User: How does this starting minibinder sit on its target, a bacterial dihydrofolate reductase?

Target: MKLTAIVAASDNGVIGRSGELPWRLPADLARFKRLTLGKPVLMGRRTHESIGRPLPGRLNVVVTSGGTPEGCVGARTIDEALELSEVAKAPEVMVIGGAQLYAEALRLCDELLLTRVHGSFEGDAFFHFDPEGWELVAREEIPADEKNAYATTFETWRRVGKGE

Starting design: MSLAEQLKAAQEMMKEVEAHPENEELTDELAITLNKLEKEIKAAGDKKLMKQLKPTMRQYWTFLL

Modelled complex:
Amino acid sequence: MKLTAIVAASDNGVIGRSGELPWRLPADLARFKRLTLGKPVLMGRRTHESIGRPLPGRLNVVVTSGGTPEGCVGARTIDEALELSEVAKAPEVMVIGGAQLYAEALRLCDELLLTRVHGSFEGDAFFHFDPEGWELVAREEIPADEKNAYATTFETWRRVGKGE
Amino acid sequence: MSLAEQLKAAQEMMKEVEAHPENEELTDELAITLNKLEKEIKAAGDKKLMKQLKPTMRQYWTFLL
Repeated sequence: MKLTAIVAASDNGVIGRSGELPWRLPADLARFKRLTLGKPVLMGRRTHESIGRPLPGRLNVVVTSGGTPEGCVGARTIDEALELSEVAKAPEVMVIGGAQLYAEALRLCDELLLTRVHGSFEGDAFFHFDPEGWELVAREEIPADEKNAYATTFETWRRVGKGE
Repeated sequence: MSLAEQLKAAQEMMKEVEAHPENEELTDELAITLNKLEKEIKAAGDKKLMKQLKPTMRQYWTFLL
């Protein structure tokens, strides 16, 4: 089983403001859907509440000490989530946020799919990534357009030496 | 057509997008419509209409997930 974090973060590390994305990037959302569809997705309670429904076509696992949201599977810890039978047998499992879950899970991840949203944004949720021990294996620059107000760079990072 | 009428039209288009998720052209058209409408409402300084637009914007972006 491969554990992958997928995240969009601004140049100054922002991933959210008041439970919402600070930007509107349909192309990035389309990529997110394509890369997560059919896979277990792990998220914190606040991320589930921000989305407002279970993501269709994906096993929604909410890491929370509280009650399990409707249409989701609950786990109290990341380790408990990863031990769920439907999660453990999956070829790939996606960590989709928020800030606390990324901070706890990233050390367990084999791969990071990072969209850098170019610009500085005000926010109250941040993504912290130290590239030491990681290798950048792919990079794609995507310009702004009529639908996507900000240019982005989509990066694929792999943990060095993991799974050797 | 007034900004309020344009907002109502965008809200009706959102219903059609949700009813026909395979229609990528309609989904793209709604993205452009919402971005333009947000810009025009901001330029007009219409805080009441901006407050009415925000739930539709959230609905659209949630739909894409």

Expert: All structures and binding outcomes here are computed, with none measured. The binder's second helix lays Asp28, Ala31 and Ile32 against target Lys147, while its Glu38 pairs with target Arg24. Its third helix spreads Met57, Trp61 and Leu64 over target Arg24, Pro26 and Leu29. Its last residue, Leu65, nestles against target Phe32, Ile51 and Leu55.

User: Will the target be bound less tightly after changing binder methionine 57 to tyrosine?

Expert: No, about equally tightly, by prediction. Either side chain rests against target Arg24, so the ring seems to add little. The starting design remains the incumbent, the best so far and the basis for the next step.

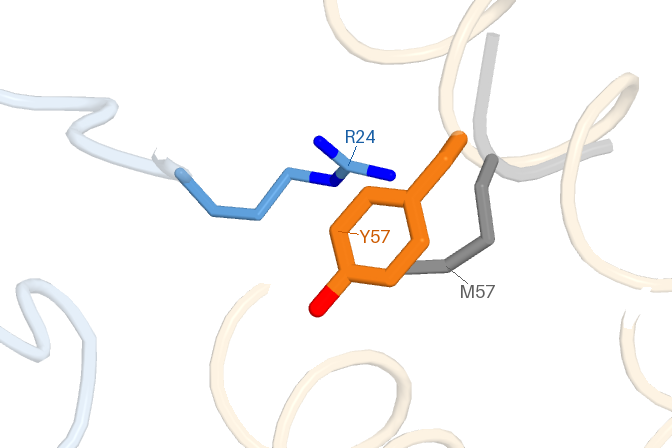
Methionine 57 to tyrosine beside target Arg24, with the old side chain gray, the new orange and target residues blue. The close-ups each come from a single predicted structure, whose polar contacts are dashed; only those that persist from model to model count as bonds in the text.

User: Stronger or weaker binding with alanine 31 to tyrosine plus leucine 64 to methionine?

Expert: Stronger, as predicted. Tyr31 keeps alanine's contact with target Lys147, hydrogen-bonds to its backbone and reaches target Pro26. Met64, like leucine, covers target Pro26 and Leu29. The binder's Phe63 backbone gains a bond to target Lys33, while its Ile32 loses contact. Neither substitution can be credited alone, and both enter the incumbent.

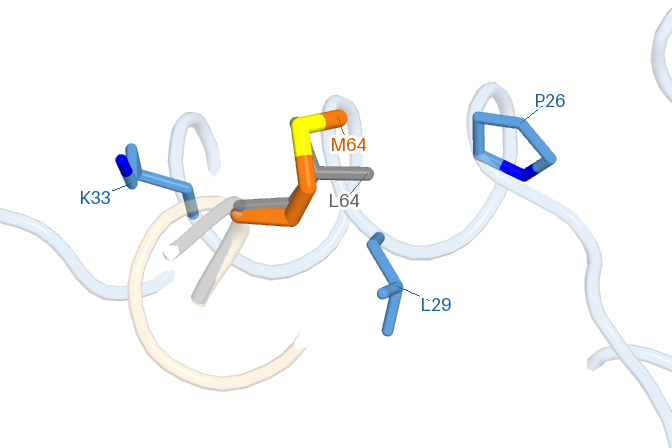
Leucine 64 to methionine, with target Pro26, Leu29 and Lys33.

User: Tighter or looser after isoleucine 32 to histidine?

Expert: Looser, the prediction says. Isoleucine has no steady contact here, and histidine only grazes target Glu146 and Lys147. Binder Thr62 loses its backbone bond to target Arg53, without an evident local cause.

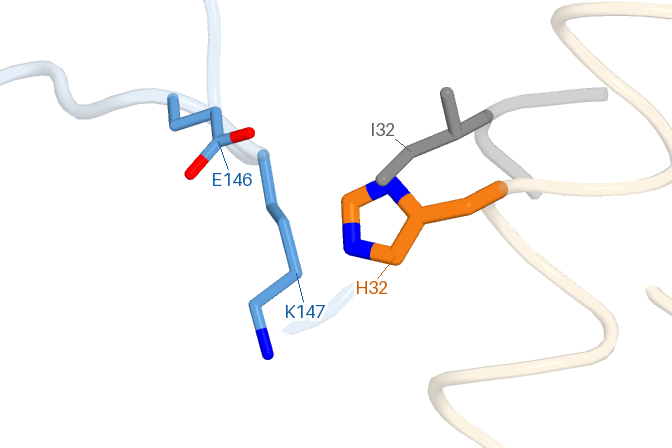
Isoleucine 32 to histidine, with target Glu146 and Lys147.

User: Does the grip weaken with aspartate 28 to tyrosine and leucine 65 to aspartate?

Expert: Yes, predicted binding is far weaker, and the binder cannot be placed reliably. The pair removes the acid facing target Lys147 and puts a charge where leucine meets a hydrophobic patch. Either could be costly.

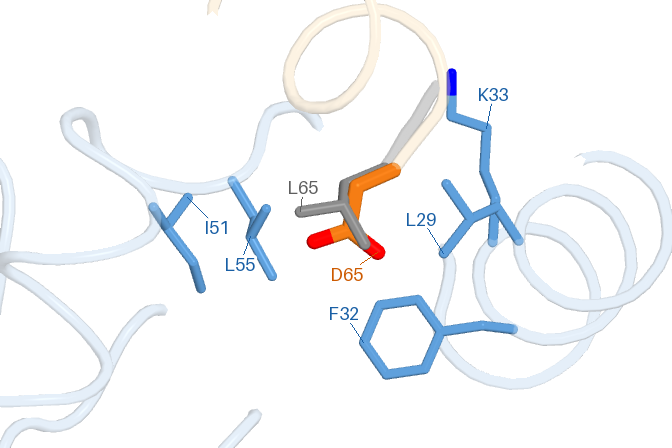
Leucine 65 to aspartate, overlaid on the incumbent's pose, with target Leu29, Phe32, Ile51 and Leu55.

User: Pick the word for binder arginine 58 to proline: stronger or weaker?

Expert: Much weaker in prediction, with no dependable placement. This arginine only brushes target Ser50 in the incumbent, so the likelier cause is proline disrupting the third helix, since it cannot donate a backbone hydrogen bond.

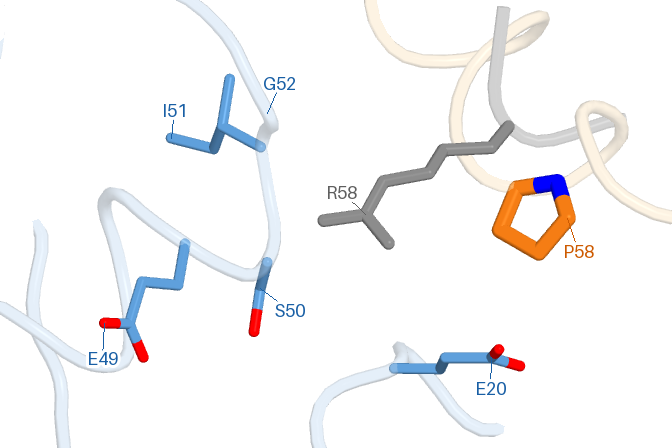
Arginine 58 to proline, with target Glu20, Ser50 and Ile51.

User: Tighter or looser after glutamate 38 to valine?

Expert: Looser, as modelled. The salt bridge to target Arg24 disappears, and the short, uncharged valine finds no partner. A new contact between binder Leu65 and target Leu29 apparently cannot compensate.

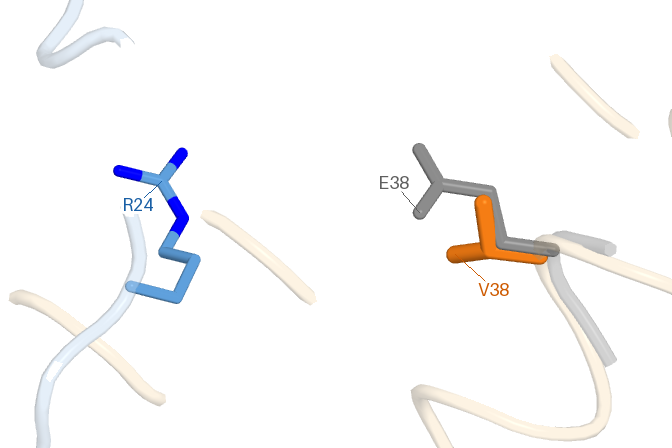
Glutamate 38 to valine, with target Arg24.

User: Is the target held less tightly after tyrosine 31 to glutamine and methionine 64 to serine?

Expert: Yes, less tightly by prediction, and the binder's position becomes uncertain. Both old side chains touch target Pro26, so smaller, polar replacements may give up useful hydrophobic packing. Their separate effects are unknown.

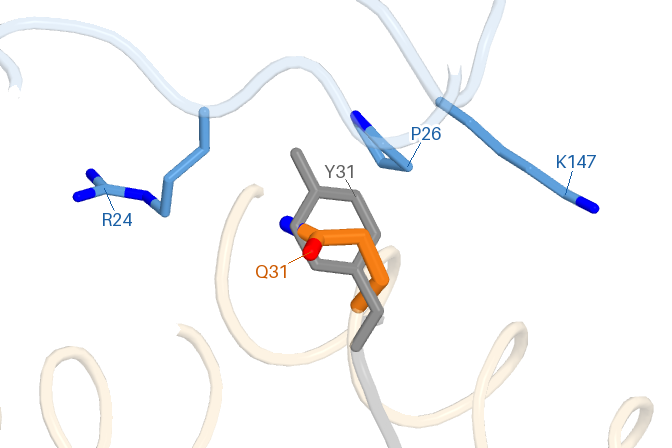
Tyrosine 31 to glutamine, with target Arg24, Pro26 and Lys147.

User: Stronger or weaker with tyrosine 31 to isoleucine?

Expert: Neither; predicted binding is about equal. Isoleucine still touches target Pro26 and Lys147. Tyrosine's bond to the Lys147 backbone goes, but binder Asn35 forms one, and gains and losses elsewhere may balance. The incumbent keeps tyrosine.

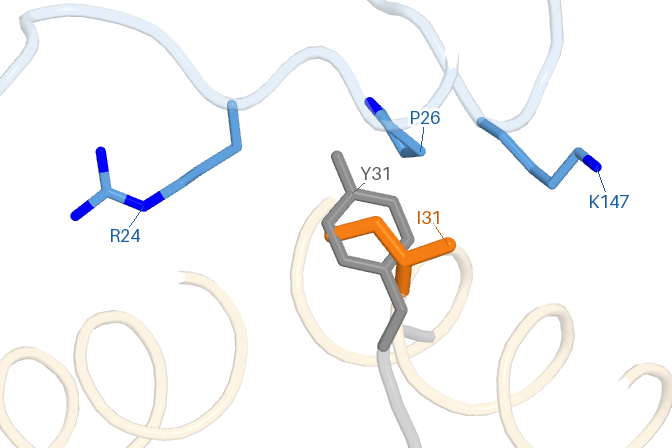
Tyrosine 31 to isoleucine, with target Arg24, Pro26 and Lys147.

User: Tighter or looser after tyrosine 31 to glutamate?

Expert: Looser, in the model. Glutamate scarcely reaches target Pro26 and Lys147, and binder Asp28 loses its salt bridge to that lysine. A second acid seems to disturb the existing pairing while sacrificing tyrosine's packing.

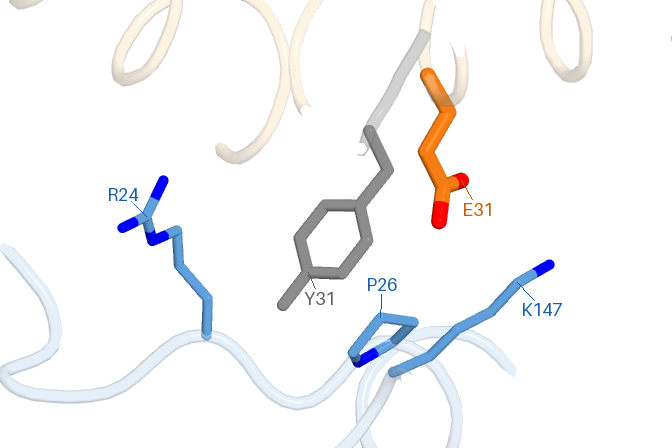
Tyrosine 31 to glutamate, with target Arg24, Pro26 and Lys147.

User: Will binding slacken after glutamate 38 to isoleucine?

Expert: Yes, it is predicted to. Like valine, isoleucine forfeits the salt bridge to target Arg24 and makes no lasting contact, suggesting that hydrophobic bulk cannot replace the charge.

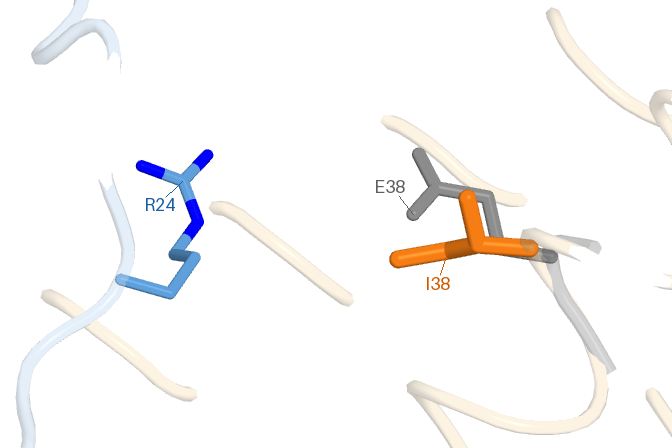
Glutamate 38 to isoleucine, with target Arg24.

User: Which word fits binder arginine 58 to methionine plus phenylalanine 63 to tryptophan: stronger or weaker?

Expert: Weaker, by prediction. Met58 has no steady partner, where arginine skims target Ser50. Trp63 only brushes target Lys33 and Arg53, lacking Phe63's backbone bond to that lysine. This loss may matter, but the step cannot separate the substitutions.

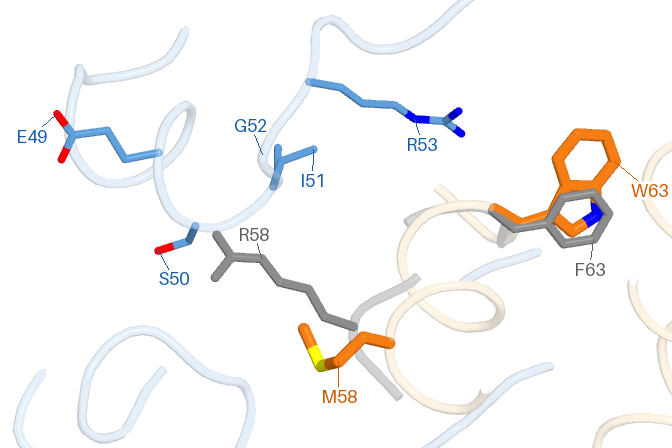
Arginine 58 to methionine and phenylalanine 63 to tryptophan, with target Glu49 through Arg53.

User: Tighter or looser when phenylalanine 63 to tryptophan comes with leucine 65 to phenylalanine?

Expert: Neither, really, as modelled, so the incumbent stays. The Trp63 backbone bonds to target Lys33 and now Arg53. Phe65 keeps leucine's hydrophobic contacts and backbone bond to target Arg58, adding target Leu29. That patch appears to accept a larger nonpolar group.

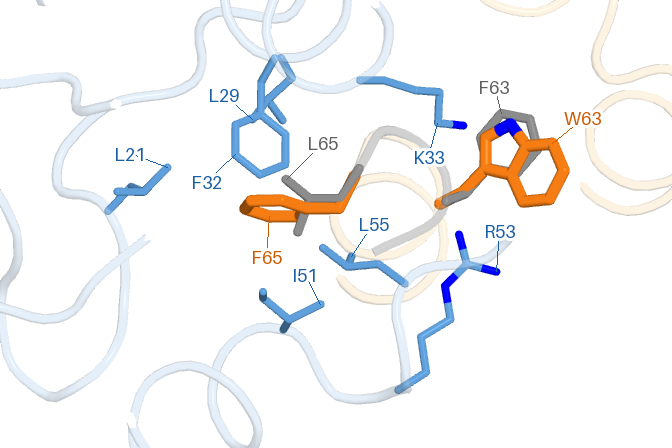
Phenylalanine 63 to tryptophan and leucine 65 to phenylalanine, with target Leu29, Phe32, Lys33, Ile51, Arg53 and Leu55.

User: Will the target be bound less tightly after tryptophan 61 to valine?

Expert: No, more tightly, by prediction, and Val61 joins the incumbent. It gives up target Pro26 but retains Arg24 and Leu29. Binder Thr62 now rests on target Ile51, and binder Leu65 on target Leu29, so less bulk may let the third helix settle better.

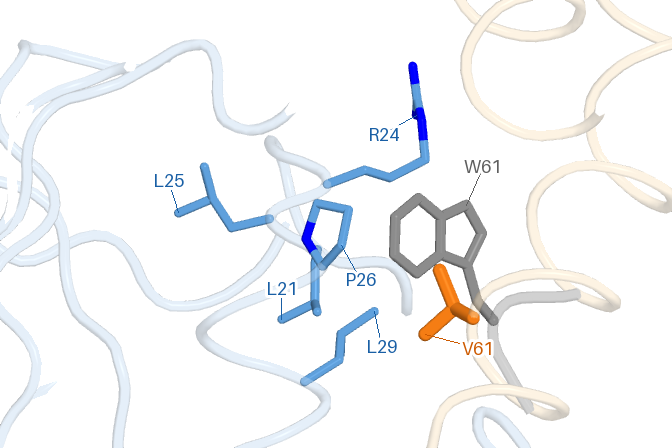
Tryptophan 61 to valine, with target Arg24, Pro26 and Leu29.

User: Stronger or weaker with tyrosine 31 to alanine?

Expert: Far stronger in prediction, making this the incumbent. Alanine touches only target Lys147, dropping tyrosine's contact with target Pro26 and its bonds to the Arg24 and Lys147 backbones. However, binder Ile32 regains target Glu146 and Lys147, and binder Asn35 bonds to the Glu146 backbone. Restoring the small residue probably lets its neighbours reach this loop.

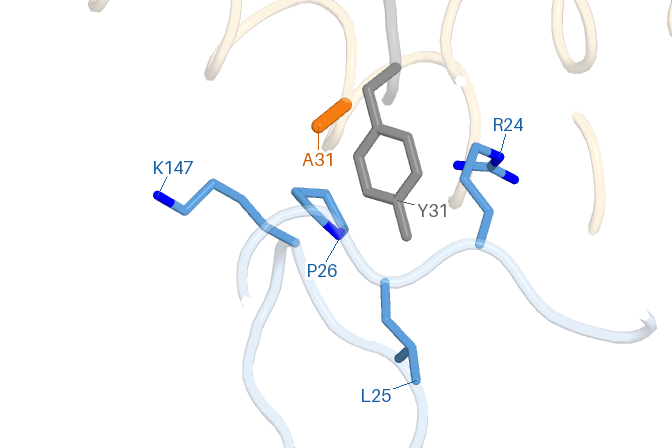
Tyrosine 31 to alanine, with target Arg24, Pro26 and Lys147.

User: Tighter or looser after asparagine 35 to glutamine?

Expert: Looser, as computed. Asparagine bonds to target Arg24 and the Glu146 and Lys147 backbones. The longer glutamine engages more of the target loop, from Asp145 to Ala149, but leaves Arg24, and binder Glu38 loses its salt bridge too. Holding that arginine seems to outweigh extra loop contacts.

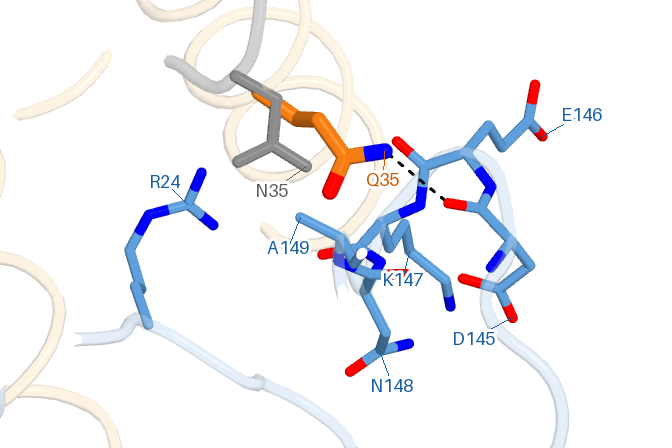
Asparagine 35 to glutamine, with target Arg24 and Asp145 through Ala149.

User: Does the hold weaken after glutamate 38 to asparagine?

Expert: Yes, the predicted hold is weaker, although binder Arg58 gains a bond to the target's Ser50 backbone. Shorter and neutral, asparagine loses the link to target Arg24, so polarity alone appears insufficient.

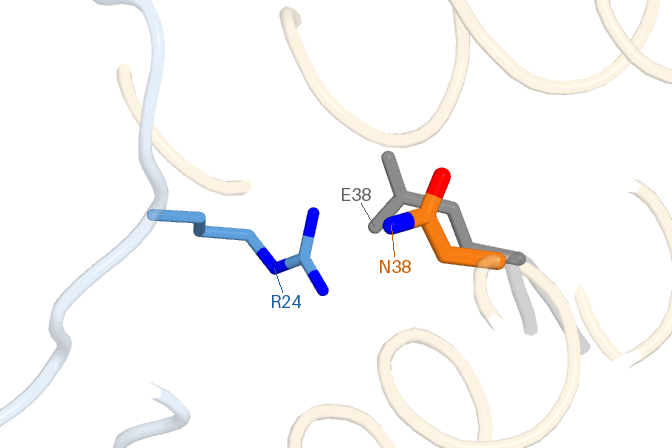
Glutamate 38 to asparagine, with target Arg24.

User: Pick the word for leucine 34 to lysine: stronger or weaker?

Expert: Weaker, by prediction. This second-helix leucine grazes target Arg24, and lysine brings a positive charge close, probably repelling it. Binder Asn35 loses its bond to that arginine, and binder Tyr60 comes off target Pro26.

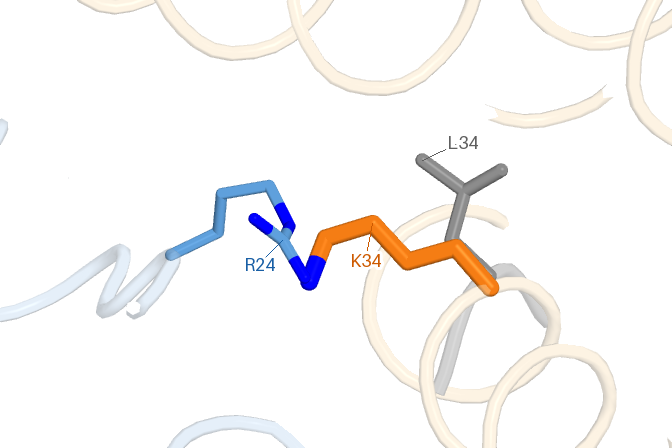
Leucine 34 to lysine, with target Arg24.

User: Tighter or looser after aspartate 28 to lysine plus glutamate 38 to tyrosine?

Expert: Far looser, as modelled. Lys28 still touches target Lys147 but cannot form a salt bridge, Tyr38 lets go of target Arg24, and binder Asn35 loses its bond to the Lys147 backbone. Removing both charge pairs plausibly explains the large drop.

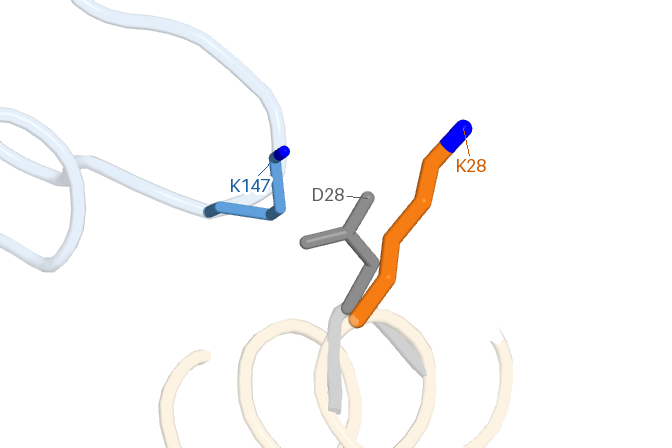
Aspartate 28 to lysine, with target Lys147.

User: Will the target be held less tightly after leucine 34 to tryptophan and valine 61 to methionine?

Expert: Yes, far less tightly in prediction. Trp34 presses on target Arg24, which leucine only skims, and Met61 adds target Leu21 to valine's contacts. These gains do not explain the result, though crowding around the arginine is possible.

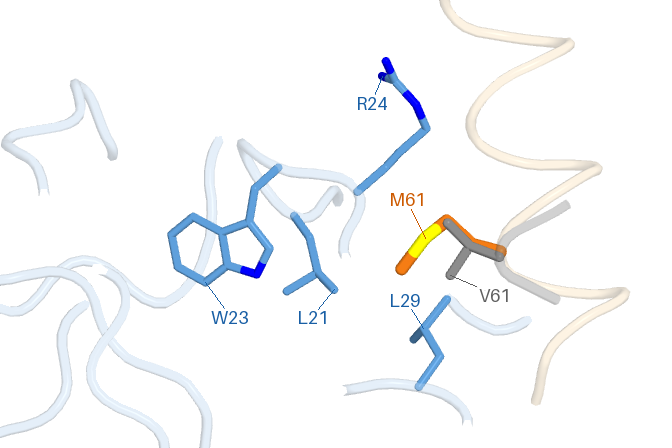
Valine 61 to methionine, with target Leu21, Trp23, Arg24 and Leu29.

User: Which design ranks highest overall?

Expert: The incumbent carrying tryptophan 61 to valine and leucine 64 to methionine, with Ala31 restored. It is predicted to bind far better than the start.

Final design: MSLAEQLKAAQEMMKEVEAHPENEELTDELAITLNKLEKEIKAAGDKKLMKQLKPTMRQYVTFML

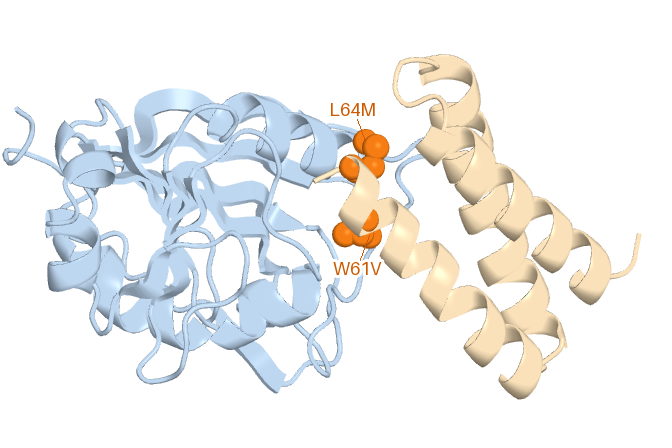
The final complex, with the target pale blue, the binder pale orange and side chains that differ from the start as orange spheres.

User: What does this target want from a binder?

Expert: The predictions favor acids at binder positions 28 and 38, facing target Lys147 and Arg24. The evidence is clearest for Glu38, since Asp28 is never changed alone. Between them, they favor a small Ala31, Ile32 against the target loop, and Asn35 linking that loop to target Arg24.

Along the binder's third helix and tail, they favor nonpolar side chains: compact Val61 on target Arg24 and Leu29, Met64 on target Pro26 and Leu29, and leucine, or perhaps phenylalanine, at position 65 against target Phe32, Ile51 and Leu55.

They disfavor proline within the third helix, histidine at binder position 32, glutamate at 31 and positive charge beside target Arg24. Paired substitutions also caution against a charged side chain at binder position 65 and added bulk at 34 and 61, even when that bulk makes more contacts.